Q: A phenylalanine sits on a strand of this bacterial polyketide cyclase, with an aspartate close by and a largely hydrophobic sheet alongside. That is the site, and here are the sequences.

Target: MPRKNPVTPEDSQPRSIVEAYHRAWTGGDVETAMAFVADDVSCRAPGVDLHGKSEYEQFIGGFAPRLTGLVDIASFADGNRVALFYCPQTAVADAAPVAECFTVEGGKIVDSVLIFDRLSFAPPADKA

Starting binder: MEDFEALIVTLEDGSILVILEFEDDGYTFEEYDKKDKNGKYKLLLKISADKESGEIFLKFIKNMAKSKNLKAKKSKYYKKLR

Structure prediction before any mutation:
Amino acid sequence: MPRKNPVTPEDSQPRSIVEAYHRAWTGGDVETAMAFVADDVSCRAPGVDLHGKSEYEQFIGGFAPRLTGLVDIASFADGNRVALFYCPQTAVADAAPVAECFTVEGGKIVDSVLIFDRLSFAPPADKA
Amino acid sequence: MEDFEALIVTLEDGSILVILEFEDDGYTFEEYDKKDKNGKYKLLLKISADKESGEIFLKFIKNMAKSKNLKAKKSKYYKKLR
């Protein structure tokens, strides 16, 4: 179980939205995950800025099939902002950390910022 | 030799977030578990960010600390050259 800071019941919806999104795509259900994402979402990720739900879905959908496991580290919520820290596991990475910070408005993710080292998830340069 | 600032935020459960700001405008984020019975902190996660993404996370952490009345303190460091 990831570590979670306390929130009031009234302020728990943004975290619930982000957690449902996270559980869906990391479980391989990108279509369900995109239901929590606004049509005009913005995302800053290493090496790319994503605009609109279609680009966001392509980014996540390209990565999701590579997952072999997941370690959730922490969840922090404050008002309509939520940050997650976790380690997605792939054939080339088993402990590489990722951080995401989300903004939720109207029950949908409208903005996110993603931090990770791209080299941690890059394919090997030659066959190993 | 490079200077950096550290922001140390104590979370509600006694765990710690440490944000290191570097002269080149980079950031490193560390999360430590609460002290064990011997008073020692265990590193749970360390991640580095560029200036723009790091500032967004730093702003989130500062705002959260203020809104939740968390203990936060700043420290300045100077690293030795090798």

What are we judging?

A: Mutations in an 82-residue minibinder, each step compared with the template, the best design so far. All structures and effects on binding are computed, and none is measured. Mutated residues are always the binder's, and the partners they touch are the target's.

Q: First, glutamate in place of Asp13, a loop residue salt-bridged to target Arg3, and histidine in place of Leu44, which grazes that arginine. Does this hurt binding?

A: Yes, predicted binding suffers. Both now only brush Arg3, though binder Ile47 gains target Ala99. The lost salt bridge may be the cost.

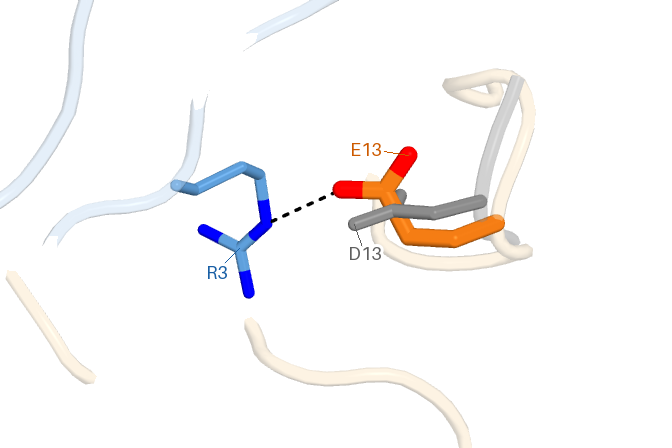
Glutamate in place of Asp13 near Arg3, with the old side chain gray, the new one orange and target residues blue. Only one of the repeated predictions is pictured each time, with dashes for its possible hydrogen bonds; some don't hold up in repeat predictions, and the text doesn't count them.

Q: On the helix, isoleucine replaces Ser53, which rests on Ile115, and lysine replaces Ser67, which hydrogen-bonds to Asp78. Is binding unchanged?

A: No, modelled binding drops sharply. Ile53 adds Ala45 and Val113, and Lys67 pairs with Asp11 and Asp78, but binder Glu52 and Lys68 lose their packing on Arg44 and Asp78. Extra bulk may nudge the helix.

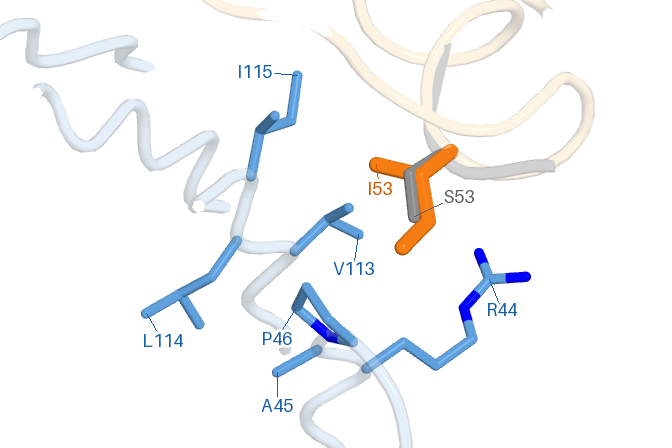
Isoleucine in place of Ser53, near target Ala45, Val113 and Ile115.

Q: Classify serine in place of Asp13, methionine in place of Ile47 and proline in place of Ser67. Strand residue Ile47 lies against Pro97, Val98 and Ile115.

A: Predicted binding is greatly decreased, and no reliable complex emerges. Proline could distort the helix, while serine gives up the charge facing Arg3.

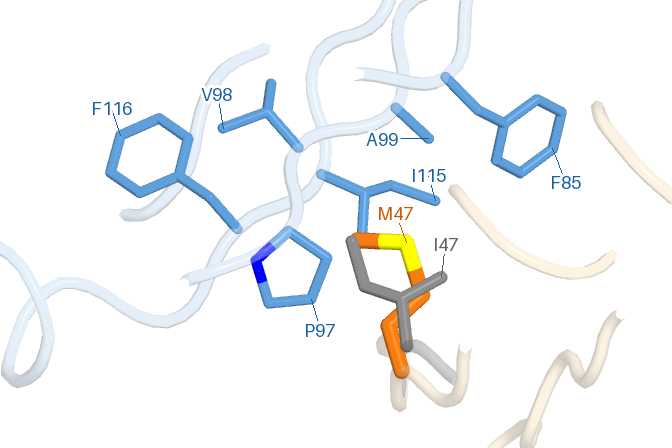
Methionine in place of Ile47, overlaid on the earlier pose near target Pro97, Val98 and Ile115.

Q: Ile47, Ala49 and Ser53 all touch Ile115. Could leucines at the first two and aspartate at the third weaken the interaction?

A: Yes, the expected loss is large, with the binder's position uncertain. Crowding and a charge beside a greasy side chain are both plausible causes.

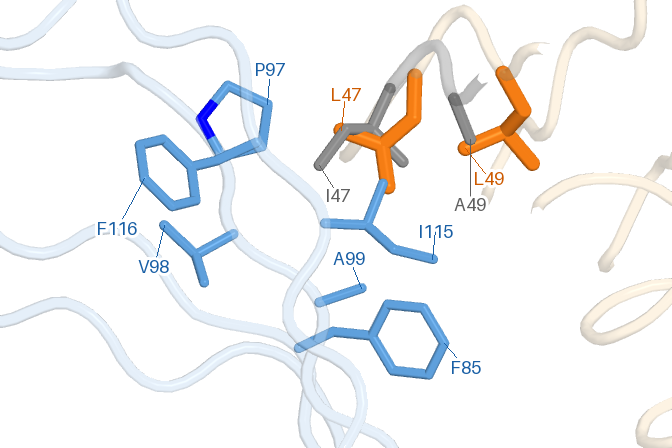
Leucines in place of Ile47 and Ala49, near target Val98 and Ile115.

Q: Rate aspartate in place of Leu11, histidine in place of Asp33 and threonine in place of Lys68. The originals meet Phe76, Arg3 and Asp78, respectively.

A: The set hurts badly in the prediction, leaving no dependable pose. A carboxylate probably suits the ring of Phe76 poorly, and Asp33's salt bridge is forfeited too.

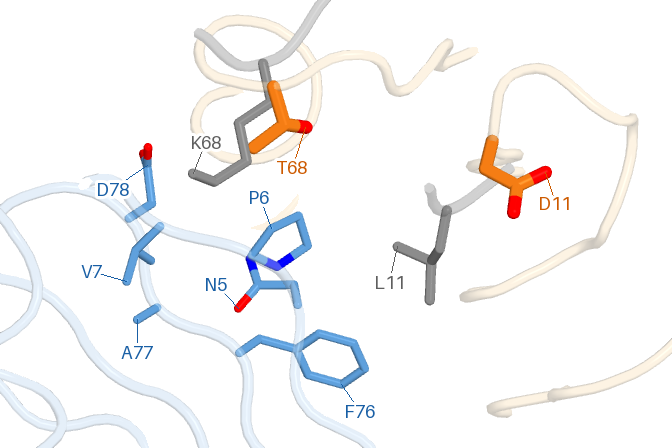
Aspartate in place of Leu11 and threonine in place of Lys68, overlaid on the earlier pose near target Phe76 and Asp78.

Q: Helix residue Phe57 spans Phe85, Ala99, Glu100, Cys101, Val113 and Ile115. Does threonine there, with arginine in place of Ser53 beside Ile115, undermine the template?

A: Yes, predicted binding falls steeply and the docking is unresolved. Threonine may be too small and polar for that patch, or arginine too bulky for its spot.

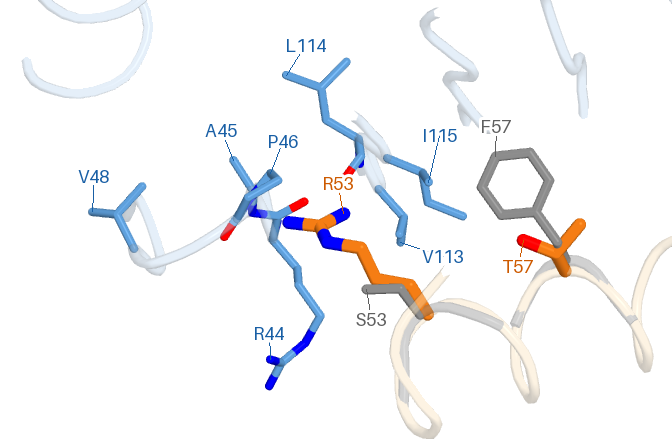
Threonine in place of Phe57 and arginine in place of Ser53, overlaid on the earlier pose near target Val113 and Ile115.

Q: Consider asparagine in place of Glu12, leucine in place of Ile56 and arginine in place of Lys68, which touch Pro6, Val113 and Asp78, respectively. Would binding suffer?

A: Yes, heavily, by the computation. The mutations look mild, and without a trustworthy pose the contacts offer no explanation.

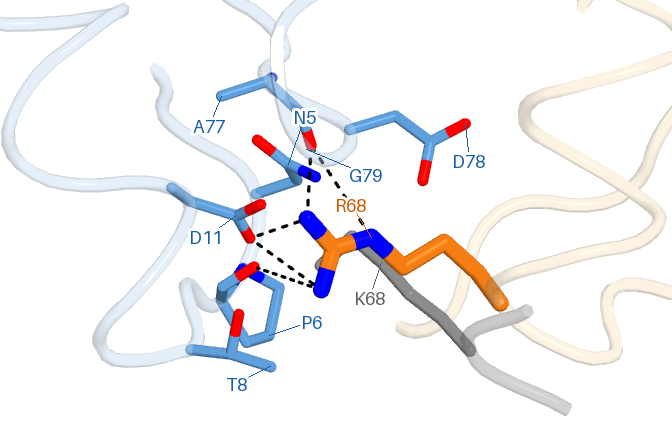
Arginine in place of Lys68, near target Pro6, Asp11 and Asp78.

Q: Tryptophan replaces Ala49 beside Ile115, glutamine replaces Glu52, which salt-bridges Arg44, and glutamate replaces Phe57 on the sheet. Does binding stay put?

A: No, predicted binding goes far down, with no settled arrangement. Burying a charge, adding bulk and removing an ion pair could each contribute.

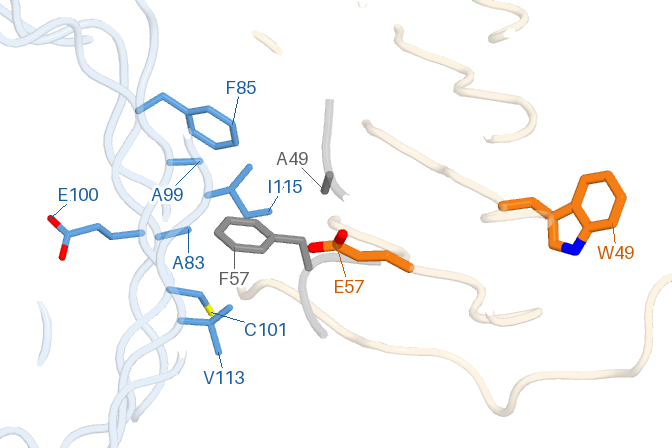
Glutamate in place of Phe57 and tryptophan in place of Ala49, overlaid on the earlier pose near target Phe85 and Ile115.

Q: Classify leucine in place of Phe57, that broad contact with the sheet, plus arginine in place of Ser67, the hydrogen-bond partner of Asp78.

A: Predicted binding is greatly increased, and this becomes the template. Leu57 touches just Phe85 and Ile115, while Arg67 packs against Asp78 and forms a salt bridge. Binder Ile47 gains Ala99, and binder Phe60 gains Val82. A smaller, still hydrophobic residue may let its neighbors settle closer while arginine secures the helix, but the credit can't be divided.

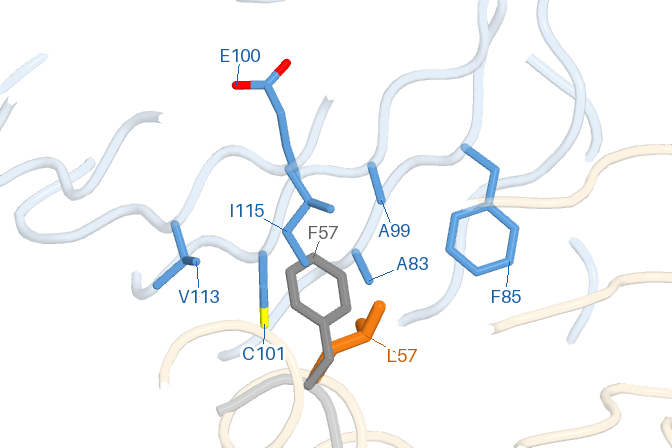
Leucine in place of Phe57, near target Phe85, Ala99 and Ile115.

Q: Could histidine in place of Met64, which lies on Phe76 and Asp78, and lysine in place of Arg67, paired with Asp78, weaken things?

A: Yes, the model expects much weaker binding and cannot place the binder confidently. Lysine keeps the charge, so the guanidinium group or methionine's flexible, nonpolar packing may matter.

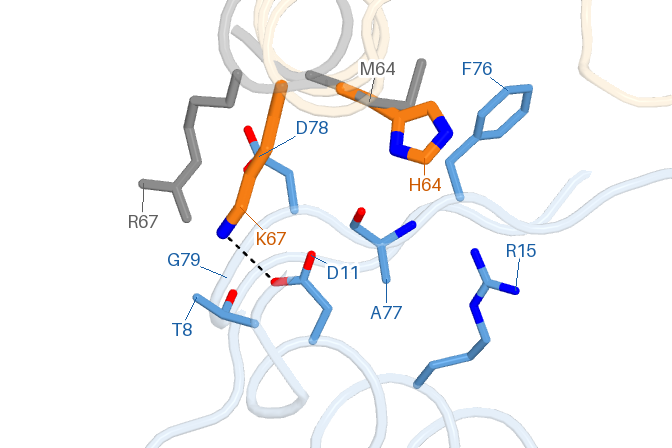
Histidine in place of Met64 and lysine in place of Arg67, near target Phe76 and Asp78.

Q: Rate histidine in place of Arg67 and threonine in place of Lys68. In this template they form salt bridges to Asp78 and Asp11, respectively.

A: They hurt predicted binding greatly, and the pose is doubtful. Both are shorter and largely uncharged, so presumably neither ion pair survives.

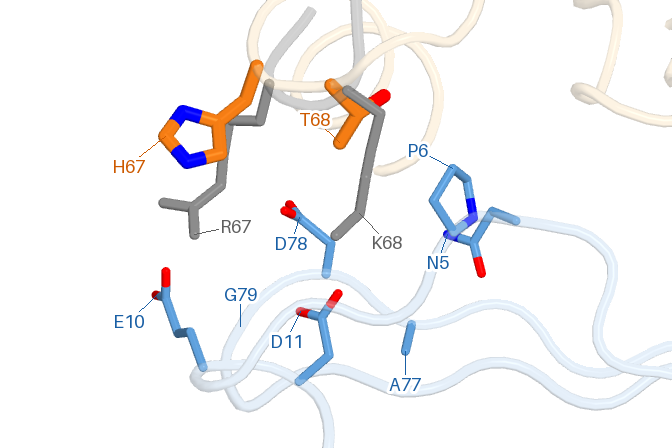
Histidine in place of Arg67 and threonine in place of Lys68, overlaid on the earlier pose near target Asp11 and Asp78.

Q: Does phenylalanine in place of Ile47, now against Pro97, Val98, Ala99 and Ile115, undermine the template when arginine also replaces Lys68, Asp11's partner?

A: Yes, modelled binding is far poorer. Phe47 reaches Phe85 but leaves Val98 and Ile115, and Arg68 trades its salt bridge for a hydrogen bond to Pro6's backbone. Binder Leu44 gains Arg3, but binder Ala49 and Glu52 stop packing on Ile115 and Arg44. The ring may lever that edge away.

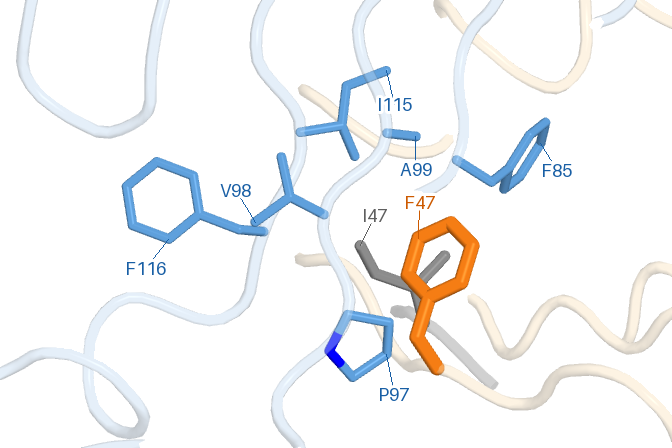
Phenylalanine in place of Ile47, near target Phe85, Pro97 and Ala99.

Q: Take glutamates in place of Lys46 and Arg67, and lysine in place of Glu52. Lys46 skims Pro97, while the others pair with Asp78 and Arg44. Does that hurt?

A: Yes, predicted binding suffers severely, with no convincing complex. Two salt bridges would become like-charge encounters, a likely cause.

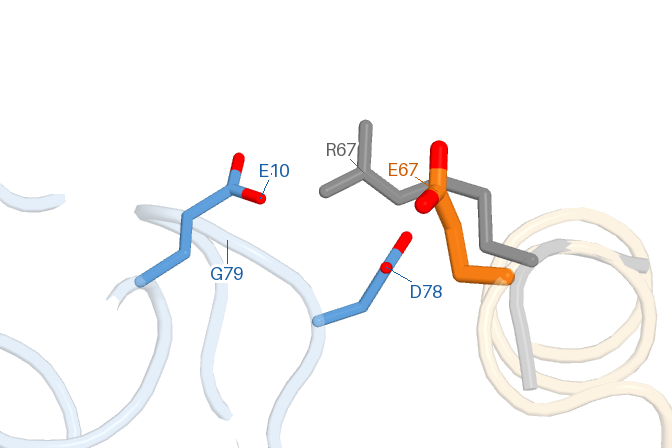
Glutamate in place of Arg67, overlaid on the earlier pose near target Glu10 and Asp78.

Q: Aspartate replaces Glu12, serine replaces Asp13 and glutamine replaces Glu31. Glu12 touches Pro6, the other two now pair with Lys4, and Glu31 also meets Phe85. Is binding unchanged?

A: No, computed binding declines markedly, and the pose is unreliable. Losing both partners of Lys4 together might contribute, though no single mutation can be blamed.

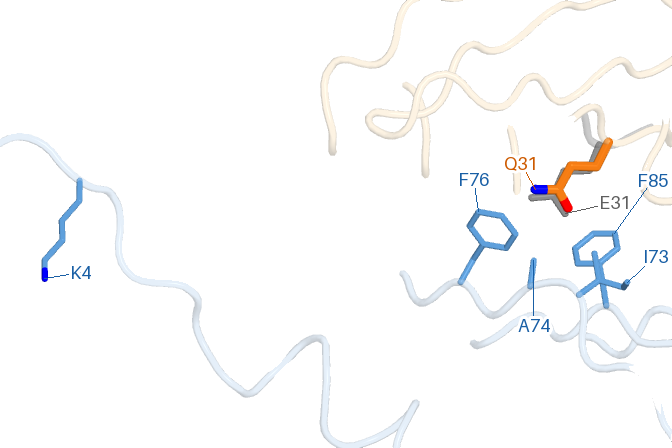
Glutamine in place of Glu31, near target Lys4, Phe76 and Phe85.

Q: Classify leucine in place of Ser53, against Ile115, with glutamate in place of Lys68, paired with Asp11.

A: Strongly decreased, as predicted, with no clear placement. Glutamate could repel Asp11, and leucine may overfill the serine's space.

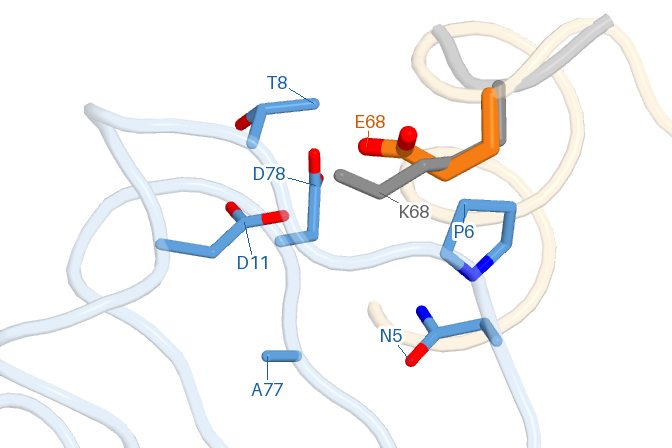
Glutamate in place of Lys68, overlaid on the earlier pose near target Asp11 and Asp78.

Q: Could isoleucine in place of Leu17, a strand residue on Phe76, and arginine in place of Ala49, on Ile115, weaken the interaction?

A: Yes, the predicted weakening is large and the docking uncertain. As with leucine and tryptophan, position 49 may lack room, though it never changes alone.

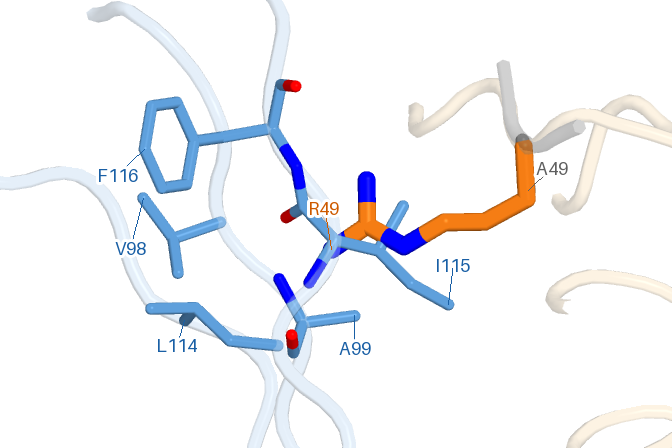
Arginine in place of Ala49, overlaid on the earlier pose near target Val98 and Ile115.

Q: Rate isoleucine in place of Ala6, arginine in place of Glu31 and glutamate in place of Lys62. Only Glu31 has steady target contacts, with Lys4 and Phe85.

A: The set helps predicted binding and becomes the template. Arg31 leaves those partners and lies against Phe76, where its long, flat-tipped side chain may suit the ring. Ile6 and Glu62 make no lasting contact, but could contribute through the fold.

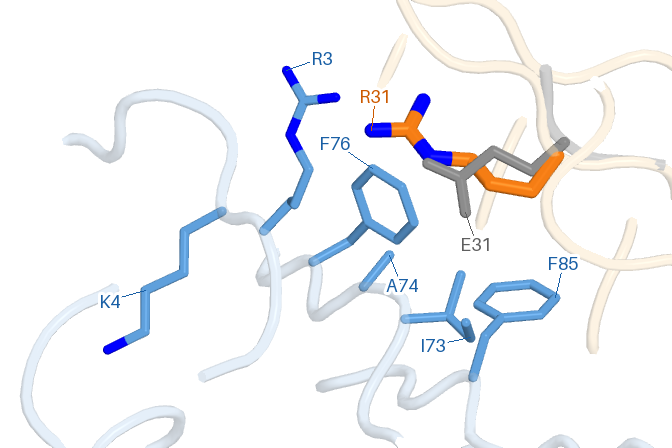
Arginine in place of Glu31, near target Lys4, Phe76 and Phe85.

Q: Does arginine in place of Lys46, which skims Pro97, undermine the template together with isoleucine in place of Ala72, which has no steady partner?

A: No, predicted binding keeps pace, and the template stays. Arg46 still only grazes Pro97 and Ile72 gains nothing, so both seem peripheral.

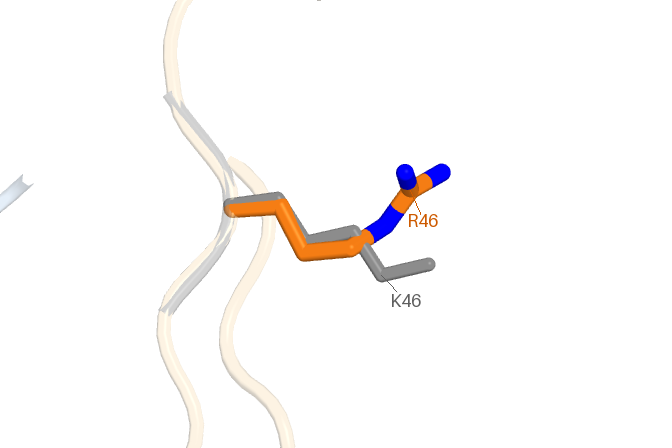
Arginine in place of Lys46, with no target residue near enough to draw.

Q: Does threonine in place of Leu11, on Phe76, hurt binding alongside that same arginine in place of Lys46?

A: No, the prediction is essentially neutral, and the template stays. Thr11 still touches Phe76, and Arg46 merely brushes Pro97. Perhaps this position accepts a smaller residue provided it is uncharged.

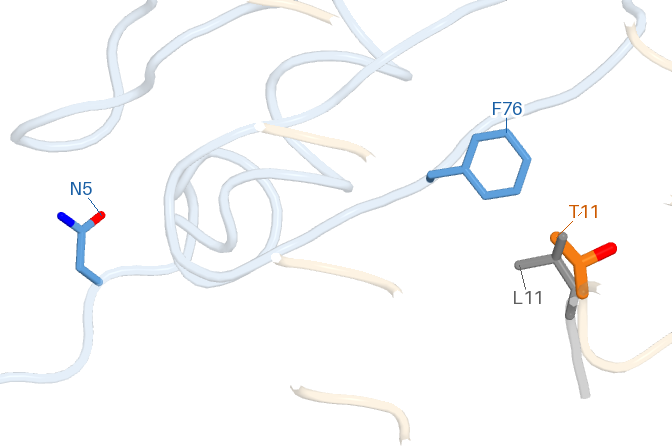
Threonine in place of Leu11, near target Asn5 and Phe76.

Q: Which design comes out best?

A: The one carrying Ile6, Arg31, Leu57, Glu62 and Arg67. It has a confidently modelled interface and far better predicted binding than the start.

Final binder: MEDFEILIVTLEDGSILVILEFEDDGYTFERYDKKDKNGKYKLLLKISADKESGEILLKFIENMAKRKNLKAKKSKYYKKLR

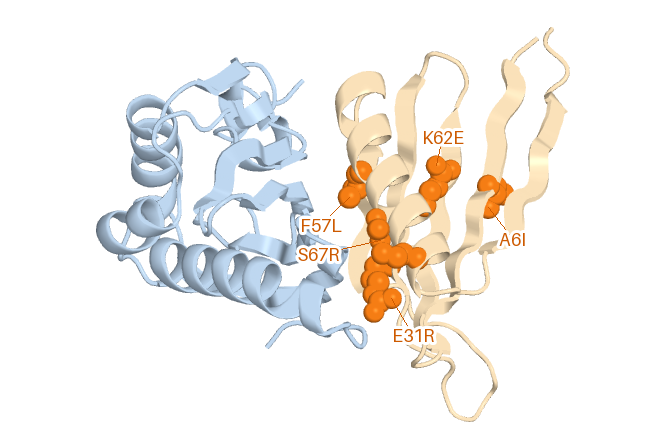
The final complex, with the target pale blue, the binder pale orange and side chains that differ from the start as orange spheres.

Q: What does this target want from a binder?

A: The predictions favor close-fitting, mostly hydrophobic cover for its sheet. Binder Leu11, Leu17, Arg31, Phe60 and Met64 surround target Phe76, and threonine is tolerated at 11. Binder Leu45, Ile47 and Leu57 cover the patch formed by target Phe85, Pro97 and Ile115, with Ile56 on target Val113. Small residues at binder positions 49 and 53 appear to suit Ile115. At the edges, the models favor binder Glu52 opposite target Arg44 and binder Arg67 opposite target Asp78.

They argue against bulk at 49 or 53, a ring at 47, polar residues at 57, proline in the helix and reversing those edge charges. Every step changes several residues, so these preferences remain inferences.